Client: The target is a RAMA domain-containing protein from Streptomyces.

Target sequence: MTTGPETVEFDETQIGRGLKPVAQHGRVVVANGVVELYGDGGEPVDRAPAGAVVAKPMAVTFGQNLALTMNGTRWNVSPGWGRHVGRPSAMWAMFGIRRQVKALHAAIEAHAGRTPAG

Starting minibinder: MKFSLKELKIIKFALSFSYLGLKRIVDAFWKLAQTNKKVKKLMKRYEEDIIVIGELFEKVSKEIKKKEKKLKNQ

Co-folded model of the target and the binder:
């Protein structure tokens, strides 16, 4: 039996459809080869096979957002950013956000069976 | 008006800070903007500015790549 990619979950995810806000405290789940986006109330926002998702860190935010293109929609996703909504954020918070973006990106690539590339 | 490669890289960096700075303000006031019309209007204006800054960032990034390609071919 071959071990597959592990299920990962990212809470407190800020989700925008482009720059239009969709969720401030959402969730992203990468499981069984599928990427799922959930809104503030736990409602489904979108889902797609990881192989059909194009994921790119956004340079303009120093990698604090991951642009996810799936099902004809571009989502701007920032795992963990929800902890800072409604309050000032410290500069050190960006390192934690960037780490979660990298982890989400890697999880999507692993579930898609793609080699991580720059 | 033309900028050097170094100037373009500085501009690119400044655009990222402006983008993040405005985004942090919009996020910090997100809850208040739900119930205060003056705050909502100001945050909407910042969101519009964020869009423009993002577009400028892309233009500057393309110009940097063009100049780097030109220098590499010399």
């Amino acid at each position: 039996m071959t071990t597959g990619p592990e299920t990962v979950e990212f809470d407190e995810t800020q989700i925008g459809r482009g720059l239009k806000p969709v969720a401030q405290h959402g969730r992203v789940v990468v499981a069984n080869g599928v990427v799922e986006l959930y809104g503030d109330g736990g409602e489904p926002v979108d889902r797609a096979p990881a192989g059909a998702v194009v994921a790119k860190p956004m340079a303009v935010t120093f990698g604090q957002n991951l642009a996810l293109t799936m099902n004809g929609t571009r989502w701007n996703v920032s795992p963990g950013w929800g902890r800072h909504v409604g309050r000032p954020s410290a500069m050190w918070a960006m390192f934690g956000i960037r780490r979660q973006v990298k982890a989400l990106h890697a999880a999507i690539e692993a579930h898609a069976g793609r080699t991580p590339a720059g | 008006m033309k900028f050097s490669l170094k100037e373009l890289k500085i501009i690119k960096f400044a655009l990222s800070f402006s983008y993040l700075g405005l985004k942090r303000i919009v996020d910090a006031f997100w809850k208040l903007a739900q119930t205060n019309k003056k705050v909502k209007k100001l945050m909407k204006r910042y969101e519009e500015d964020i869009i423009v800054i993002g577009e400028l960032f892309e233009k500057v990034s393309k110009e940097i790549k063009k100049k780097e390609k030109k220098l590499k071919n010399q």

Consultant: All structures and binding effects discussed here are computed, with no experimental measurement behind them.

Client: What does alanine in place of the binder's Arg24 do?

Consultant: It ranks worse. This removes a long, charged side chain from helix 1, but neither version settles reliably on the target, so contacts cannot explain the drop.

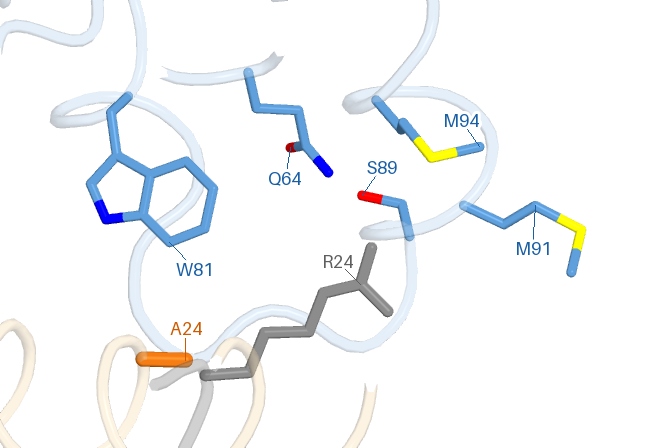
Alanine in place of Arg24 near target Gln64, Trp81 and Ser89, with the old side chain gray, the new one orange and target residues blue. Each close-up shows one of several predicted models, with close polar atoms joined by dashes; a bond that most other predictions lack is treated as absent in the text.

Client: And methionine in place of Phe13, also on helix 1?

Consultant: Predicted binding is essentially unchanged. With a flexible chain replacing the ring, the binder's placement remains uncertain, and the starting design stays the baseline.

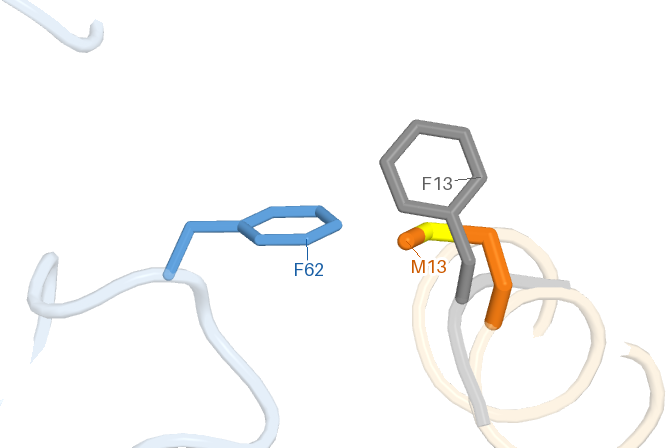
Methionine in place of Phe13, with target Phe62.

Client: What about tryptophan in place of Phe13?

Consultant: The predicted effect is again about neutral. A larger ring does not produce a well-defined complex either.

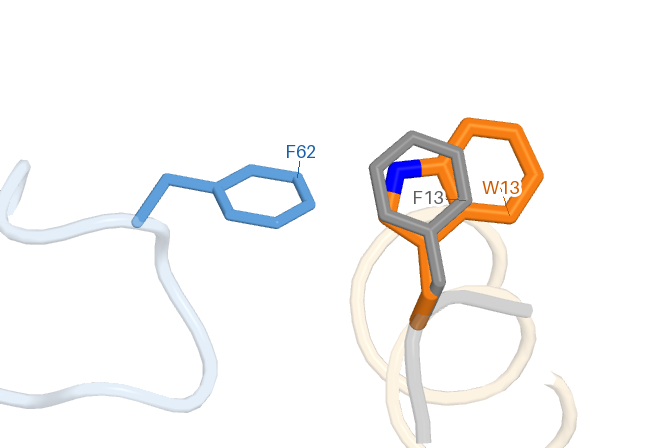
Tryptophan in place of Phe13, with target Phe62.

Client: How does histidine in place of Trp30 fare?

Consultant: The calculation disfavors it. This helix 1 side chain becomes smaller and more polar, but without a dependable model I cannot point to a lost contact.

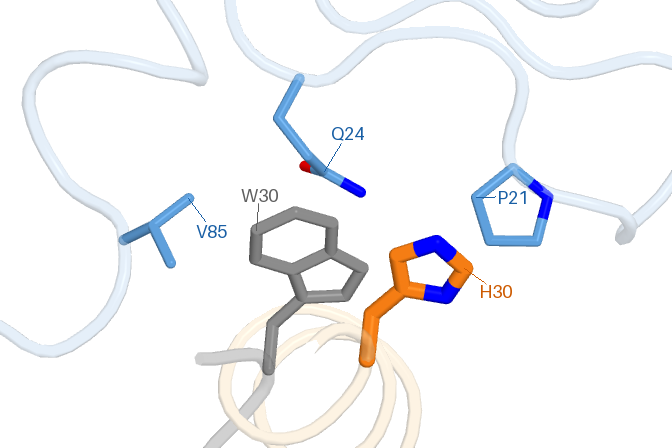
Histidine in place of Trp30, with target Pro21, Gln24 and Val85.

Client: On helix 2, what about valine in place of Ile51?

Consultant: It ranks about the same. The side chain is a carbon smaller, and the binding arrangement is still unresolved.

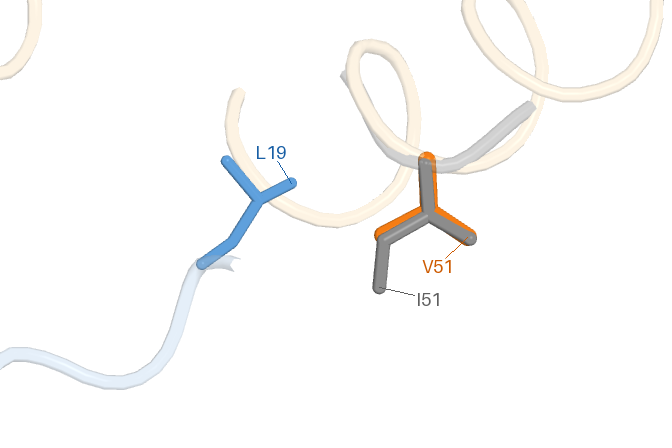
Valine in place of Ile51, with target Leu19.

Client: Alanine in place of Leu20, on helix 1?

Consultant: That candidate is a poorer predicted binder. It gives up hydrophobic surface, though both placements are too uncertain to show whether that is the cause.

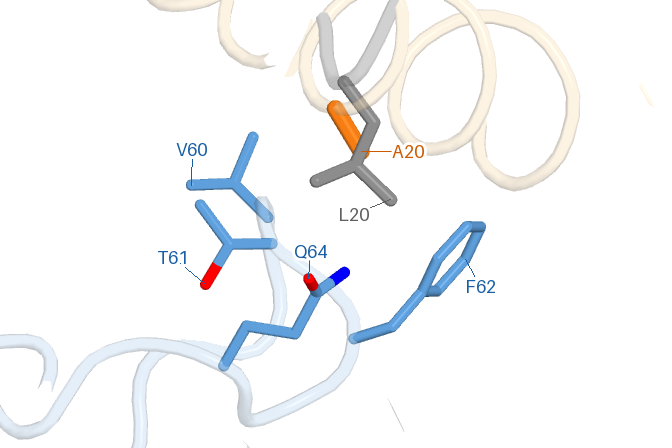
Alanine in place of Leu20, with target Val60, Thr61, Phe62 and Gln64.

Client: What happens with glutamine in place of Lys23?

Consultant: Predicted binding is improved, and this becomes the baseline. The binder now has a credible position on the target, with Gln23 of helix 1 just grazing target Thr61 and Asn65. Such light contact explains little; removing lysine's charge may matter more.

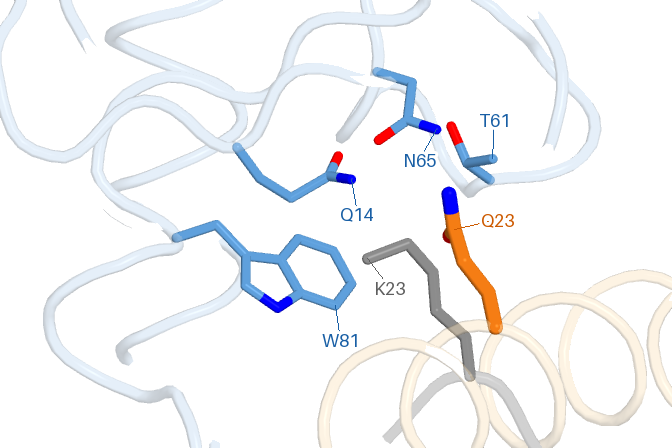
Glutamine in place of Lys23, with target Gln14, Thr61, Asn65 and Trp81.

Client: And methionine in place of Glu47?

Consultant: It ranks better and is carried forward. Glu47, on helix 2, lies against target Lys20 and forms a salt bridge with it, whereas methionine packs on target Leu19. A hydrophobic contact may be worth more here than an exposed charge pair. Helix 1 contacts also shift: binder Asp27 gains packing on target Gln24, and binder Trp30 leaves target Val22 and Gln24 for Lys20.

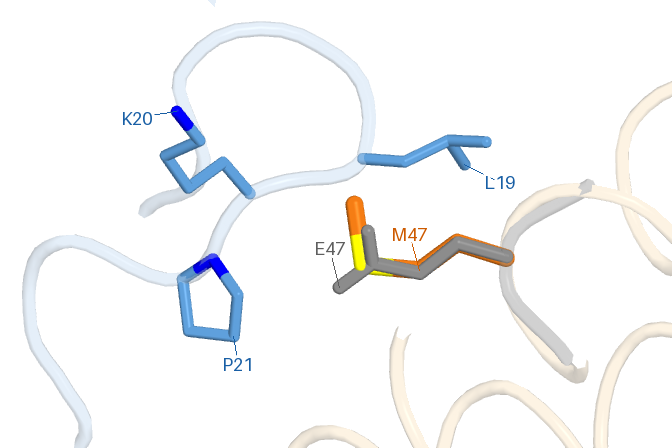
Methionine in place of Glu47, with target Leu19, Lys20 and Pro21.

Client: What does glycine in place of Ser16 do?

Consultant: The predicted effect is negative. Ser16, on helix 1, hydrogen-bonds to the backbone of target Val60 and packs on target Phe62, while glycine only brushes them. The lost bond is a likely cause, and glycine also tends to destabilize helices.

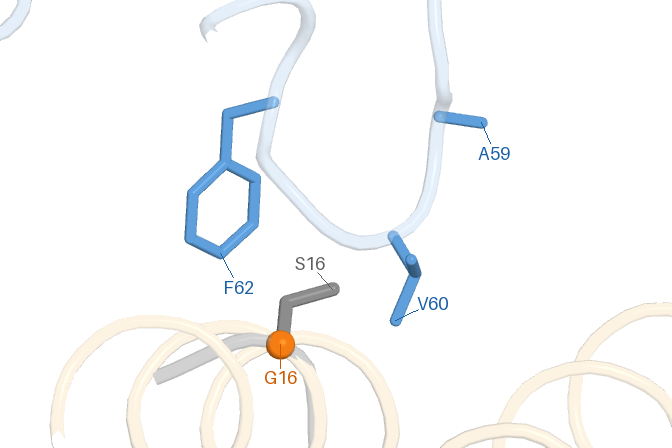
Glycine in place of Ser16, with target Ala59, Val60 and Phe62.

Client: Take these together: tyrosine in place of Asp27, phenylalanine in place of Trp30 and glutamate in place of Gly54.

Consultant: The combination is favored by the calculation and becomes the baseline. Asp27 hydrogen-bonds to target Gln14, Gln24 and Trp81. Tyrosine keeps only the bond from its own backbone to Gln24, but packs on target Gln14, Ile15 and Pro21 and hydrogen-bonds to the backbone of Gly16.

Trp30 rests on target Lys20 and Pro21, while phenylalanine covers Pro21, Val22 and Gln24. On helix 2, Gly54 has no lasting contact, and glutamate lightly touches target Met58, Val60 and Arg74. Binder Lys31 also gains a salt bridge with target Asp40, and Met47 loses target Leu19. Broader aromatic packing could explain the gain, but no single replacement can take the credit.

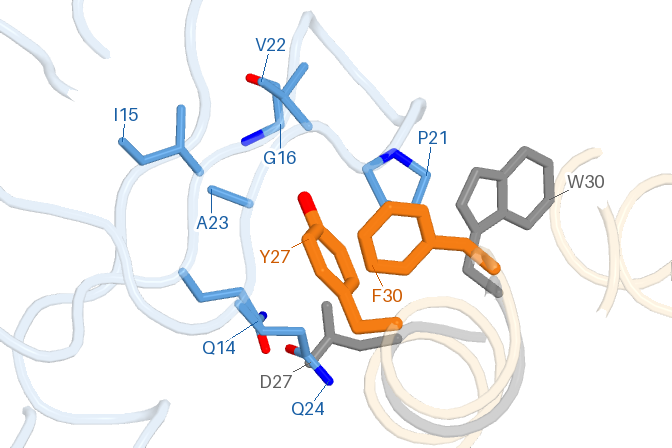
Tyrosine in place of Asp27 and phenylalanine in place of Trp30, with target Gln14, Ile15, Gly16, Pro21, Val22 and Gln24.

Client: What about phenylalanine in place of Leu20?

Consultant: Predicted binding is greatly reduced. Leucine packs on the target loop at Thr61, Phe62 and Gln64; the ring keeps Gln64 but otherwise meets target Trp81. Binder Tyr27 loses its contacts with target Ile15 and Gly16, and the salt bridge from binder Lys31 disappears. The rigid ring probably fits poorly and displaces helix 1.

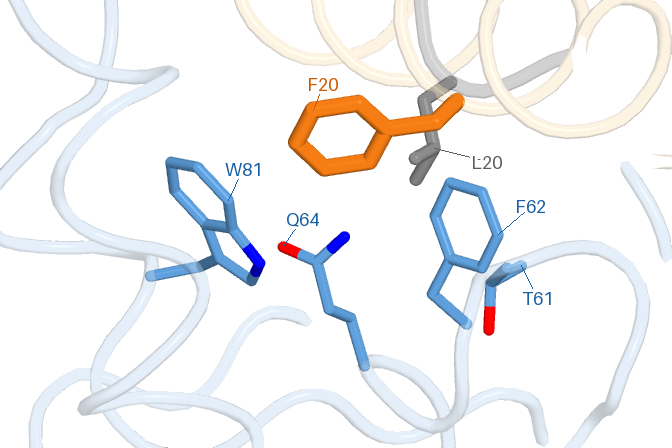
Phenylalanine in place of Leu20, with target Thr61, Phe62, Gln64 and Trp81.

Client: And asparagine in place of Tyr27?

Consultant: This is a poorer predicted binder. Asparagine hydrogen-bonds to target Gln14 and packs on Gln14 and Gln24, but lacks tyrosine's contacts with Ile15, Gly16 and Pro21. Binder Leu20 loses target Gln64, and binder Lys31 its salt bridge. Binder Met47 regains target Leu19 and binder Glu54 pairs with target Arg74, without making up the difference. Tyrosine's reach and ring surface appear to matter.

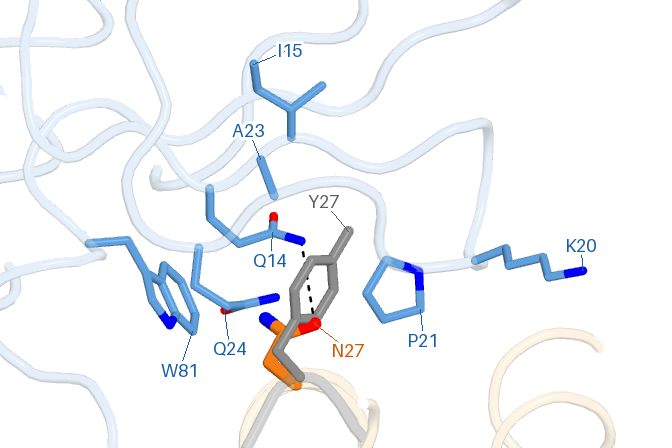
Asparagine in place of Tyr27, with target Gln14, Ile15, Pro21 and Gln24.

Client: How about tryptophan in place of Met47?

Consultant: It ranks worse. In the baseline, methionine packs on target Lys20; tryptophan keeps that, adds packing on target Leu19 and hydrogen-bonds to its backbone. These added contacts do not explain the decline.

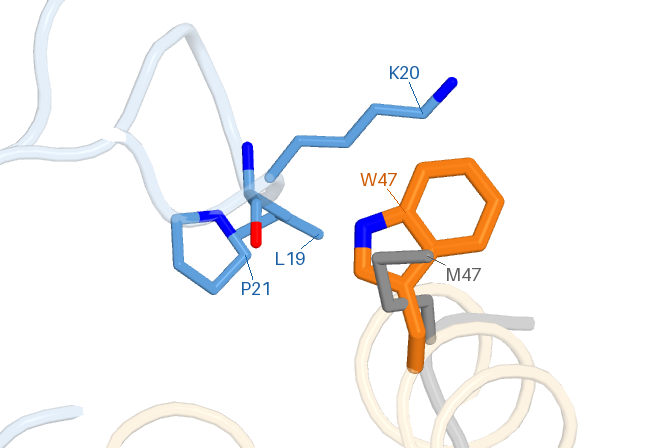
Tryptophan in place of Met47, with target Leu19, Lys20 and Pro21.

Client: Lysine in place of Phe57?

Consultant: The predicted effect is strongly negative. Phe57, on helix 2, packs on target Ala59 and Val60, and with lysine the binder no longer has a reliable placement at all. The ring seems to be a hydrophobic anchor that a charged chain cannot replace.

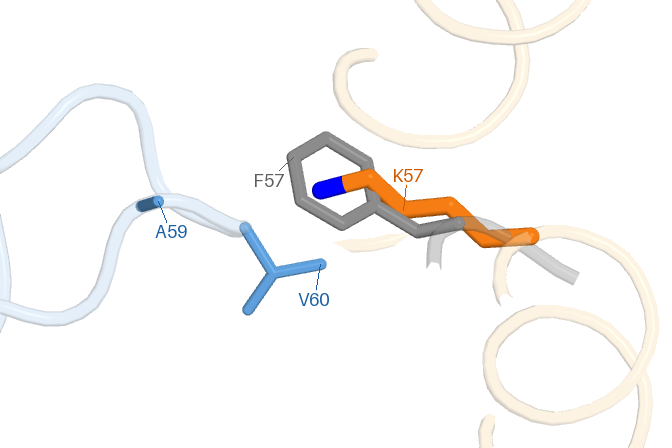
Lysine in place of Phe57, with target Ala59 and Val60.

Client: What does alanine in place of Arg24 do on the present baseline?

Consultant: Predicted binding is about unchanged, so arginine stays. It packs on target Trp81, while alanine makes no consistent contact, suggesting that this packing contributes little. The same replacement ranks worse in the starting design, so context matters.

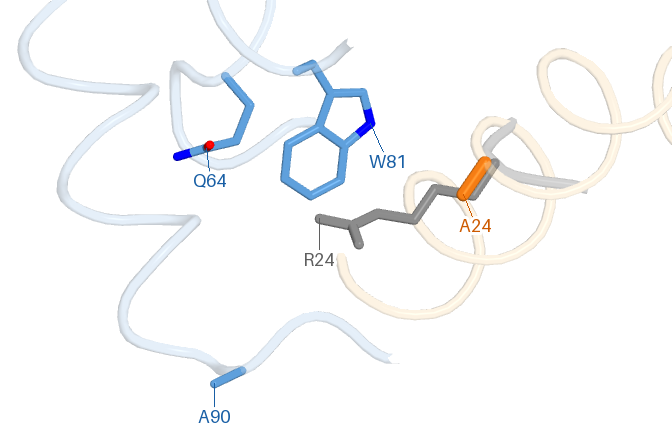
Alanine in place of Arg24, with target Gln64, Trp81 and Ala90.

Client: And methionine in place of both Leu20 and Ile50?

Consultant: The pair ranks better and is kept. Of leucine's partners, target Thr61, Phe62 and Gln64, Met20 retains only Thr61. On helix 2, Met50 packs on target Leu19, as isoleucine does. Elsewhere, binder Lys31 gains a hydrogen bond to target Gln24, and binder Met47 and Glu54 pack on target Leu19 and Val60 respectively, while binder Phe17 loses target Phe62. The flexible methionines may let both helices settle more closely, though their separate effects are unknown.

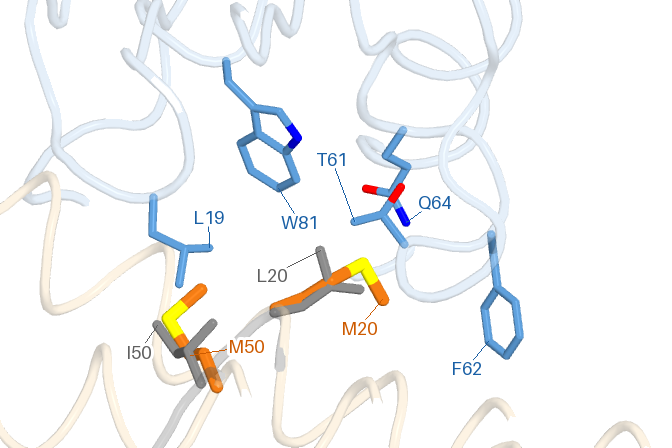
Methionine in place of Leu20 and Ile50, with target Leu19, Thr61, Phe62 and Gln64.

Client: Which design is best overall?

Consultant: That last candidate, which ranks far better than the start and has a confidently predicted interface. It carries Met20, Gln23, Tyr27, Phe30, Met47, Met50 and Glu54.

Final sequence: MKFSLKELKIIKFALSFSYMGLQRIVYAFFKLAQTNKKVKKLMKRYMEDMIVIEELFEKVSKEIKKKEKKLKNQ

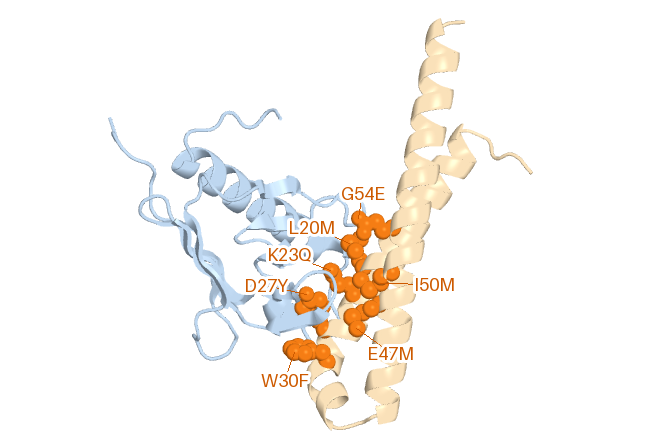
The final complex, with the target pale blue, the binder pale orange and side chains that differ from the start as orange spheres.

Client: So what does this target want from a binder?

Consultant: The predictions favor hydrophobic packing on two patches, supported by hydrogen bonds to the target's backbone. At the target loop from Ala59 to Phe62, they favor an aromatic ring at binder position 57, serine at 16 to bond with Val60, and a medium-sized nonpolar chain at 20. Binder Phe13, Tyr19 and Glu54 add packing there.

Across target Gln14 to Gln24, they favor tyrosine at binder position 27, with Val26 and Phe30 sharing its hold on target Pro21. Binder Met47, Met50 and Ile51 gather around target Leu19. Binder Lys31 pairs with target Asp40, and binder Arg24 now hydrogen-bonds to target Ser89 and the Arg87 backbone, though the value of those bonds is untested. Glutamine is preferred to lysine at binder position 23.

The calculation argues most strongly against phenylalanine at binder position 20 and lysine at 57, and also against glycine at 16, asparagine at 27, and glutamate or tryptophan at 47.